The target is a transglutaminase-like domain-containing protein from the Patescibacteria group.

Target sequence: MISEAVETFVQIRNIPYQLGVKGVPDEILKTGRGNCTSKHLLLGRWLGEMGYKNVAIGSVQFDWEQLPIPVKYLKLLGPDTMDQHSFLLIDGYPVDATWDSGMKRYGFPVFDWDGVGATGIGVKPVGEIQTYELNYLLARVYAGGYIDIMRKIIRGPKKTPFNDAVNAWLGRNL

Starting minibinder: MAKKYESLEEFLEEFAKEVRELLEEYRRKRREAGSSDGSQERQIERELKKKRDEDFFKAIDELYEIFLEELKRQ

Predicted complex (target, then binder):
Amino acid sequence: MISEAVETFVQIRNIPYQLGVKGVPDEILKTGRGNCTSKHLLLGRWLGEMGYKNVAIGSVQFDWEQLPIPVKYLKLLGPDTMDQHSFLLIDGYPVDATWDSGMKRYGFPVFDWDGVGATGIGVKPVGEIQTYELNYLLARVYAGGYIDIMRKIIRGPKKTPFNDAVNAWLGRNL
Amino acid sequence: MAKKYESLEEFLEEFAKEVRELLEEYRRKRREAGSSDGSQERQIERELKKKRDEDFFKAIDELYEIFLEELKRQ
């Protein structure tokens, strides 16, 4: 169990991180790309199937300016640089598989996990950590996906210059 | 420590409100554009029905299971 769980963590962690993808596990299966939410929903599901009992999703606000992203891309965010970050809570310990190994060279906190303890949180938390049951967060992400598609159909596609620039910088276009 | 779940009723109310507002926005834009045939309307309806089946009902199913779990705890 522990050795399989650690291998699964590494597998999920090393899925290339990409901004602006859907936060559902199916997105990873279809595209081979993930964000913090899809990675942790999938990891949480698989760890639960392996026998981990107290698996939840933590969510916390963070500031993109605190991450090692070149200033030329950060300025594309406009005045509000805050966002939300999702990670696992296992027995209350954070287990964060967000940043893939290819991002380590840029200074992102790419973690290892021993299958038991905490890793750390991939961002610097701002404010309190909210806790969600896996199925509740999954429901919210599906609902948000529906709303986003309605918006795209009705209002047209939204410009995402920050996401586009960072994804290009990381080699995550397509 | 850990925060409580959002109320199921609050989530459903906000979701329904947002869907209604977007549908009203769509109807207004259609009237202003003076659309002359229904092919665009049928395509939008098909897209929304597909996303309803892929996303909306999955969201409702997951919320229903959460609601049942909360009832068992009481």

All structures and outcomes here come from computation, not measurement.

## Binder positions 15, 29 and 52

What does Phe15Tyr/Lys29Glu/Arg52Ile do? Phe15 rests against target Ala143, Tyr146 and Ile147, Lys29 hydrogen-bonds to the target's Ile154 backbone, and Arg52 grazes its Tyr146.

The combination is predicted to be deleterious. No reliable complex emerges, so the cause is unclear, though glutamate's side chain cannot donate lysine's hydrogen bond.

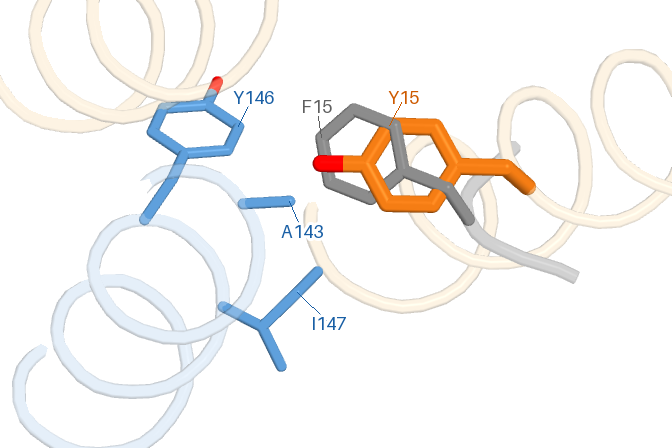
Phe15Tyr overlaid on the parent pose near Ala143, Tyr146 and Ile147, with the old side chain gray, the new orange and target residues blue. Throughout, dashed lines are the polar contacts of just the one model drawn; only those that persist from model to model count as bonds in the text.

## Binder positions 11, 26 and 40

How does Phe11Leu/Tyr26Leu/Gln40Lys fare? Phe11 touches target Arg140 and Ala143, Tyr26 meets target Ile154, and Gln40 has no lasting contact.

This design is predicted to be strongly beneficial and becomes the parent sequence. Leu11 nestles against target Tyr136, Ala139 and Arg140, Leu26 keeps its predecessor's contact, and Lys40 reaches target Ile153. Binder Glu14 gains a salt bridge to target Arg140. Smaller hydrophobic side chains may seat the first helix better, but no replacement can be credited alone.

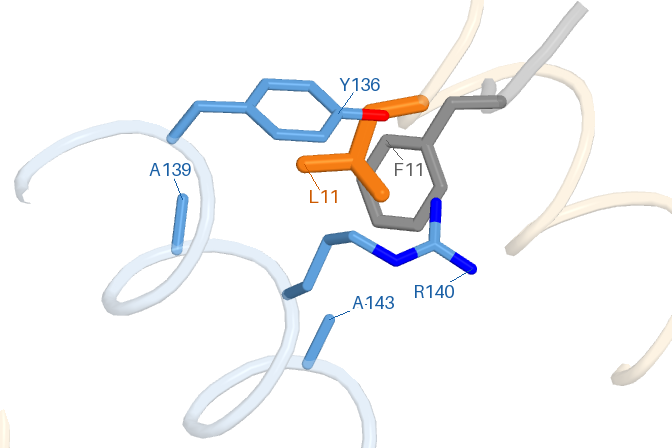
Phe11Leu beside target Tyr136, Ala139, Arg140 and Ala143.

## Binder positions 18, 40 and 43

What follows from Glu18Trp/Lys40Leu/Gln43Phe? Glu18 brushes target Ile147 and Arg151, while Lys40 and Gln43 lie against target Ile153.

The result is predicted to be severely deleterious, with no dependable pose. These partly exposed sites may prefer flexible polar residues to hydrophobic ones.

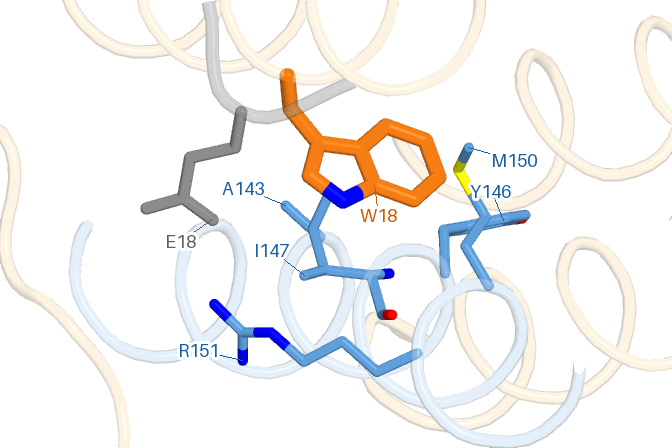
Glu18Trp overlaid on the parent pose near target Ile147 and Arg151.

## Binder positions 5, 43 and 57

What comes of Tyr5Arg/Gln43Arg/Phe57Glu? Tyr5 skims target Tyr136 and Arg140, Gln43 touches target Ile153, and Phe57 has no regular partner.

The set is predicted to be beneficial and is carried forward. Arg5 forms a salt bridge with target Glu133, Arg43 stays on target Ile153, and Glu57 makes no stable contact. The new charge pair may help, although it is not tested separately.

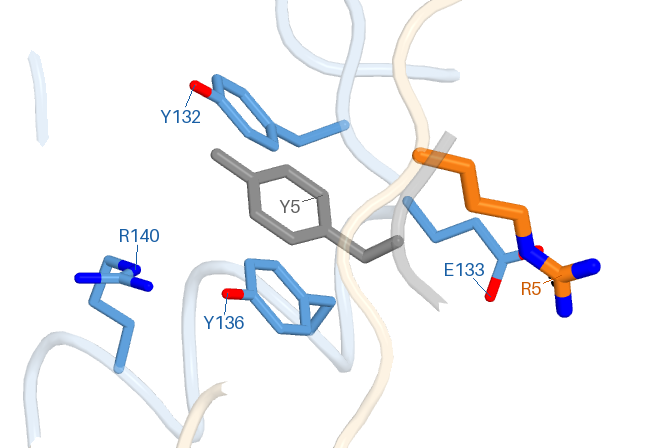
Tyr5Arg near target Tyr132, Glu133, Tyr136 and Arg140.

## Binder positions 8, 26 and 29

How does Leu8Glu/Leu26Phe/Lys29Arg compare? Leu8 grazes target Tyr136, while Leu26 packs against target Ile154 and Lys29 hydrogen-bonds to that residue's backbone.

These replacements are predicted to be deleterious. Glu8, Phe26 and Arg29 meet target Ala139 (faintly), Ile154 and Arg155, respectively. The binder shifts, and its Lys40 and Arg43 leave target Ile153, perhaps because larger side chains displace the helices.

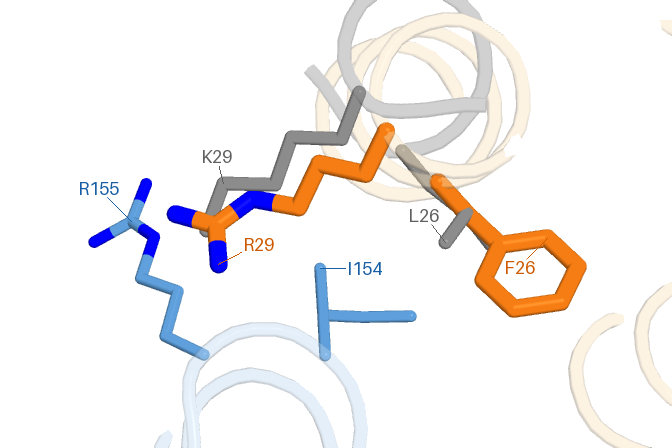
Leu26Phe and Lys29Arg beside target Ile154 and Arg155.

## Binder positions 6, 25 and 43

What happens with Glu6Val/Glu25Arg/Arg43Ile? Glu6 touches target Tyr136, Glu25 lies on target Ile154 and salt-bridges to its neighbor Arg155, and Arg43 contacts target Ile153.

The change is predicted to be strongly deleterious, and no credible pose remains. One plausible cause is Arg25, which would repel the target arginine that glutamate attracted.

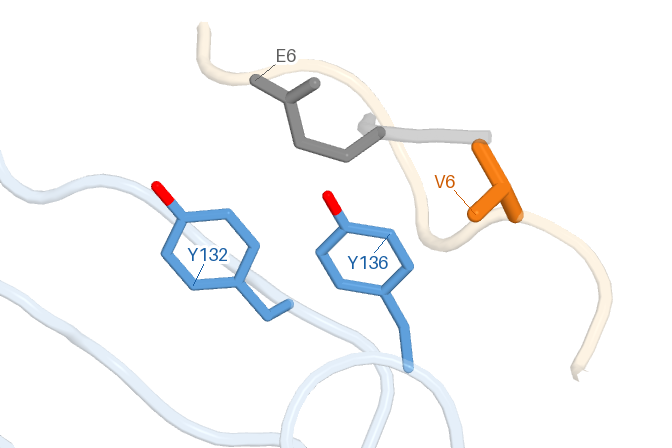
Glu6Val overlaid on the parent pose near target Tyr132 and Tyr136.

## Binder positions 11, 19 and 40

What is the effect of Leu11Met/Val19Ile/Lys40Asp? Leu11 sits on target Tyr136, Ala139 and Arg140, Val19 on target Met150, and Lys40 on target Ile153.

Together they are predicted to be highly deleterious. Met11 loses target Ala139, Ile19 adds target Ile147, and Asp40 keeps target Ile153. Binder Phe15, Glu18 and Ile44 each lose a packing contact, suggesting a poorer fit despite a new salt bridge between binder Glu62 and target Arg45.

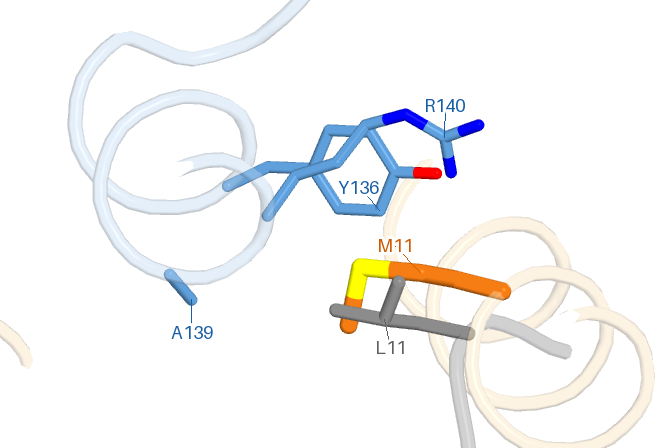
Leu11Met beside target Tyr136, Ala139 and Arg140.

## Binder position 59

What does Ala59Ser do alone? In the parent sequence, this loop alanine has no consistent target contact.

The replacement is predicted to be beneficial and is kept. Ser59 also stays clear of the target, and the only new encounter brings binder Asp55 near the like-charged target Asp26. The contacts do not explain the gain.

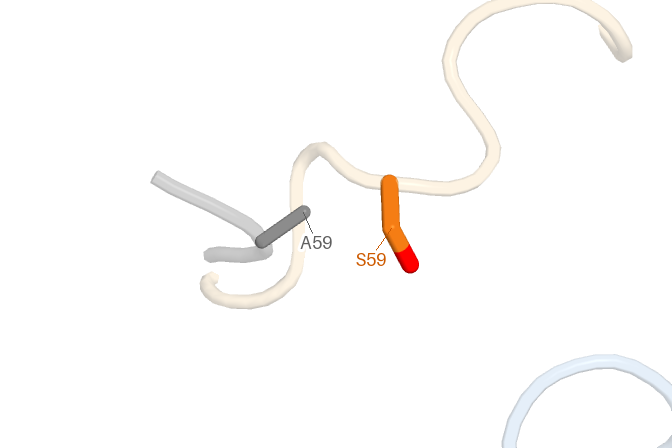
Ala59Ser, with the old binder overlaid on the new pose and no target residue close enough to draw.

## Binder positions 14, 25 and 51

Where does Glu14Lys/Glu25Lys/Lys51Pro lead? Glu14 and Glu25 pair with target Arg140 and Arg155, and Lys51 lies along target Gly145, Tyr146 and Ile149.

The design is predicted to be severely deleterious and yields no trustworthy complex. Both charge reversals would oppose target arginines, and proline could disrupt the second helix.

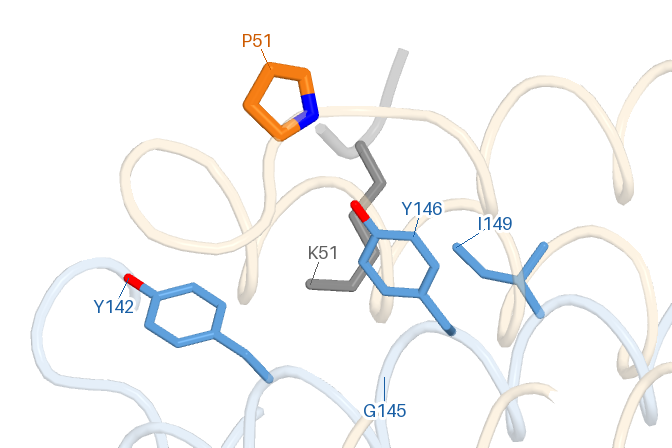
Lys51Pro overlaid on the parent pose near target Tyr142, Gly145, Tyr146 and Ile149.

## Binder positions 14, 15 and 29

What about Glu14His/Phe15Tyr/Lys29Glu? Glu14 pairs with target Arg140, Phe15 covers target Ala143, Tyr146 and Ile147, and Lys29 now only brushes target Ile154 and Arg155.

This trio is predicted to be deleterious. His14 loses the salt bridge, Tyr15 trades target Tyr146 for target Arg140 and Gly144, and Glu29 grazes target Ile154. The missing charge pair and redirected ring may both contribute.

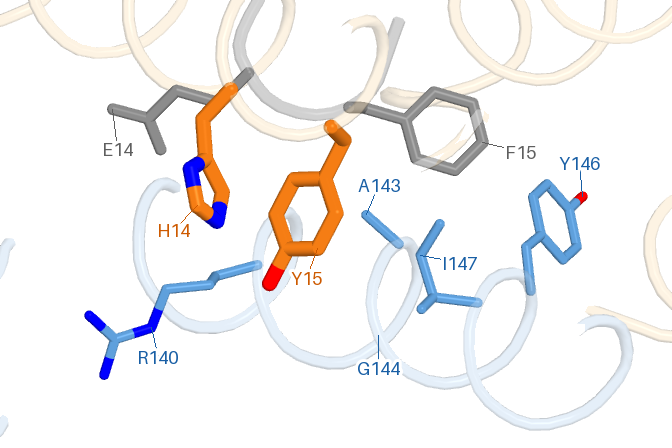
Glu14His and Phe15Tyr near target Arg140, Ala143, Gly144 and Ile147.

## Binder positions 11, 40 and 48

How does Leu11Phe/Lys40Tyr/Leu48Phe perform? Leu11 contacts target Tyr136, Ala139 and Arg140; Lys40, target Ile153; and Leu48, target Tyr146, Ile149 and Met150.

The outcome is predicted to be strongly deleterious, without a convincing pose. The added rings may crowd the interface, though the starting binder does accommodate Phe11.

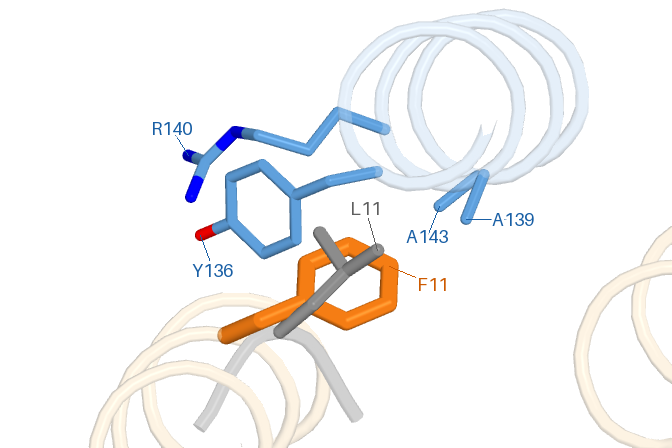
Leu11Phe near target Tyr136, Ala139, Arg140 and Ala143.

## Binder positions 11, 14 and 48

What results from Leu11Trp/Glu14Asp/Leu48Gln? Leu11 and Glu14 both engage target Arg140, while Leu48 fits against target Tyr146, Ile149 and Met150.

This too is predicted to be highly deleterious, leaving the binder's placement uncertain. Tryptophan may be too large, aspartate too short for the salt bridge, or glutamine too polar for its hydrophobic surroundings.

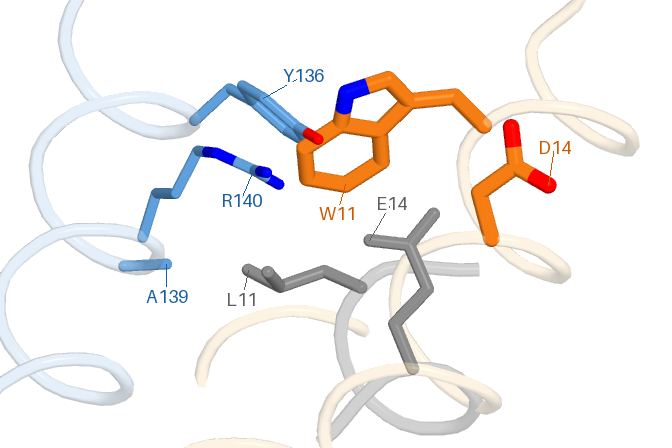
Leu11Trp and Glu14Asp overlaid on the parent pose near target Tyr136, Ala139 and Arg140.

## Binder positions 11, 48 and 64

What does Leu11Phe/Leu48Phe/Tyr64Lys bring? Leu11 occupies the target's Tyr136, Ala139 and Arg140 patch, Leu48 its Tyr146, Ile149 and Met150 patch, and Tyr64 also touches target Tyr146.

The combination is predicted to be severely deleterious. The pose moves: Phe11 adds target Ala143, but Phe48 only skims target Ile153 and Lys64 loses contact. Lost packing around target Tyr146 is a likely contributor.

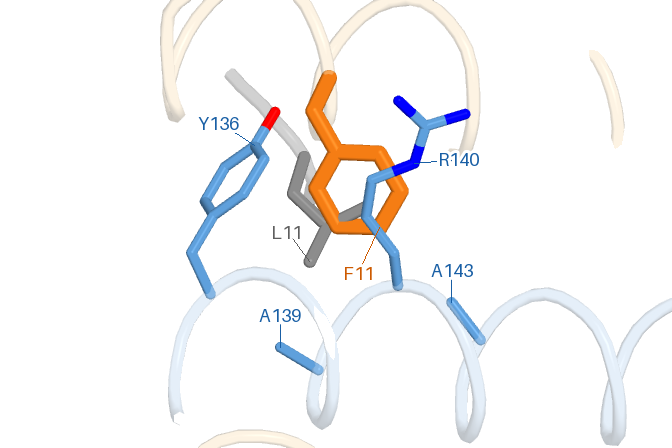
Leu11Phe beside target Tyr136, Ala139, Arg140 and Ala143.

## Binder position 22

How does Leu22Ala turn out? Leu22 spans target Ile147, Met150, Arg151 and Ile154.

The replacement is predicted to be neutral, and the parent sequence stays. Ala22 makes only glancing contact with target Met150 and Ile154. Neighboring residues may hold the helix in place, so a well-packed side chain need not be essential.

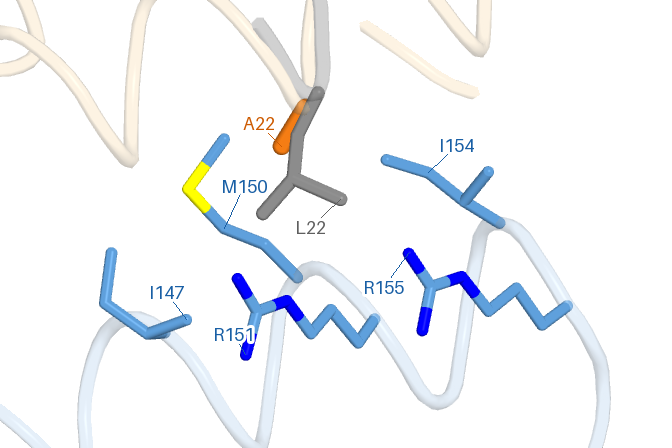
Leu22Ala near target Ile147, Met150, Arg151 and Ile154.

## Binder positions 15, 26 and 29

What happens with Phe15Gln/Leu26Lys/Lys29Glu? Phe15 rests on target Ala143, Tyr146 and Ile147, Leu26 on target Ile154, and Lys29 lightly touches target Ile154 and Arg155.

These replacements are predicted to be strongly deleterious, and no reliable pose is found. Putting polar side chains at two hydrophobic contacts probably contributes.

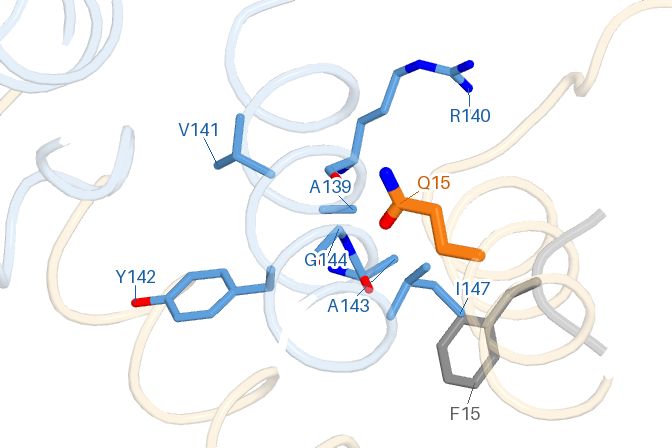
Phe15Gln overlaid on the parent pose near target Arg140, Ala143, Gly144 and Ile147.

## What does this target want from a binder?

The best design carries Tyr5Arg/Phe11Leu/Tyr26Leu/Gln40Lys/Gln43Arg/Phe57Glu/Ala59Ser and is predicted to be far better than the start.

Final sequence: MAKKRESLEELLEEFAKEVRELLEELRRKRREAGSSDGSKERRIERELKKKRDEDFEKSIDELYEIFLEELKRQ

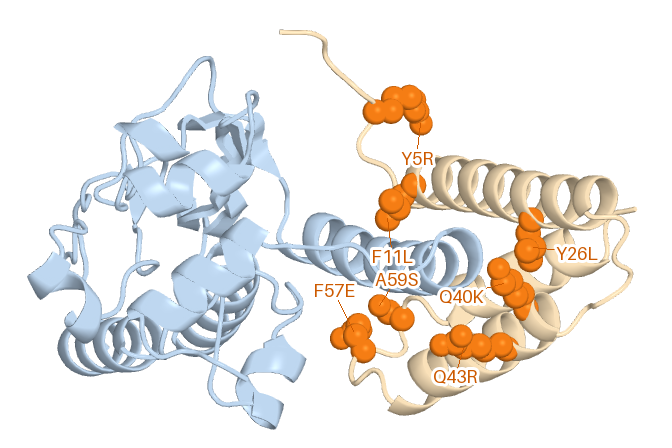
The final complex, with the target pale blue, the binder pale orange and changed side chains as orange spheres.

The predictions favor hydrophobic coverage of the target's helical surface from Tyr136 to Ile154: leucine at binder positions 11, 26 and 48, phenylalanine at 15, and tyrosine at 64. They favor binder glutamates at 14, 18 and 25, facing target Arg140, Arg151 and Arg155, and long, flexible binder residues, Lys40 and Arg43, beside target Ile153. Binder position 22 tolerates alanine, and serine is preferred to alanine at 59 for reasons that remain unclear.

The predictions disfavor positive charges opposite those arginines, bulkier rings at the leucine sites, polar residues at binder positions 15 and 48, and proline in the second helix. Because most replacements come in groups, these preferences are largely inferred.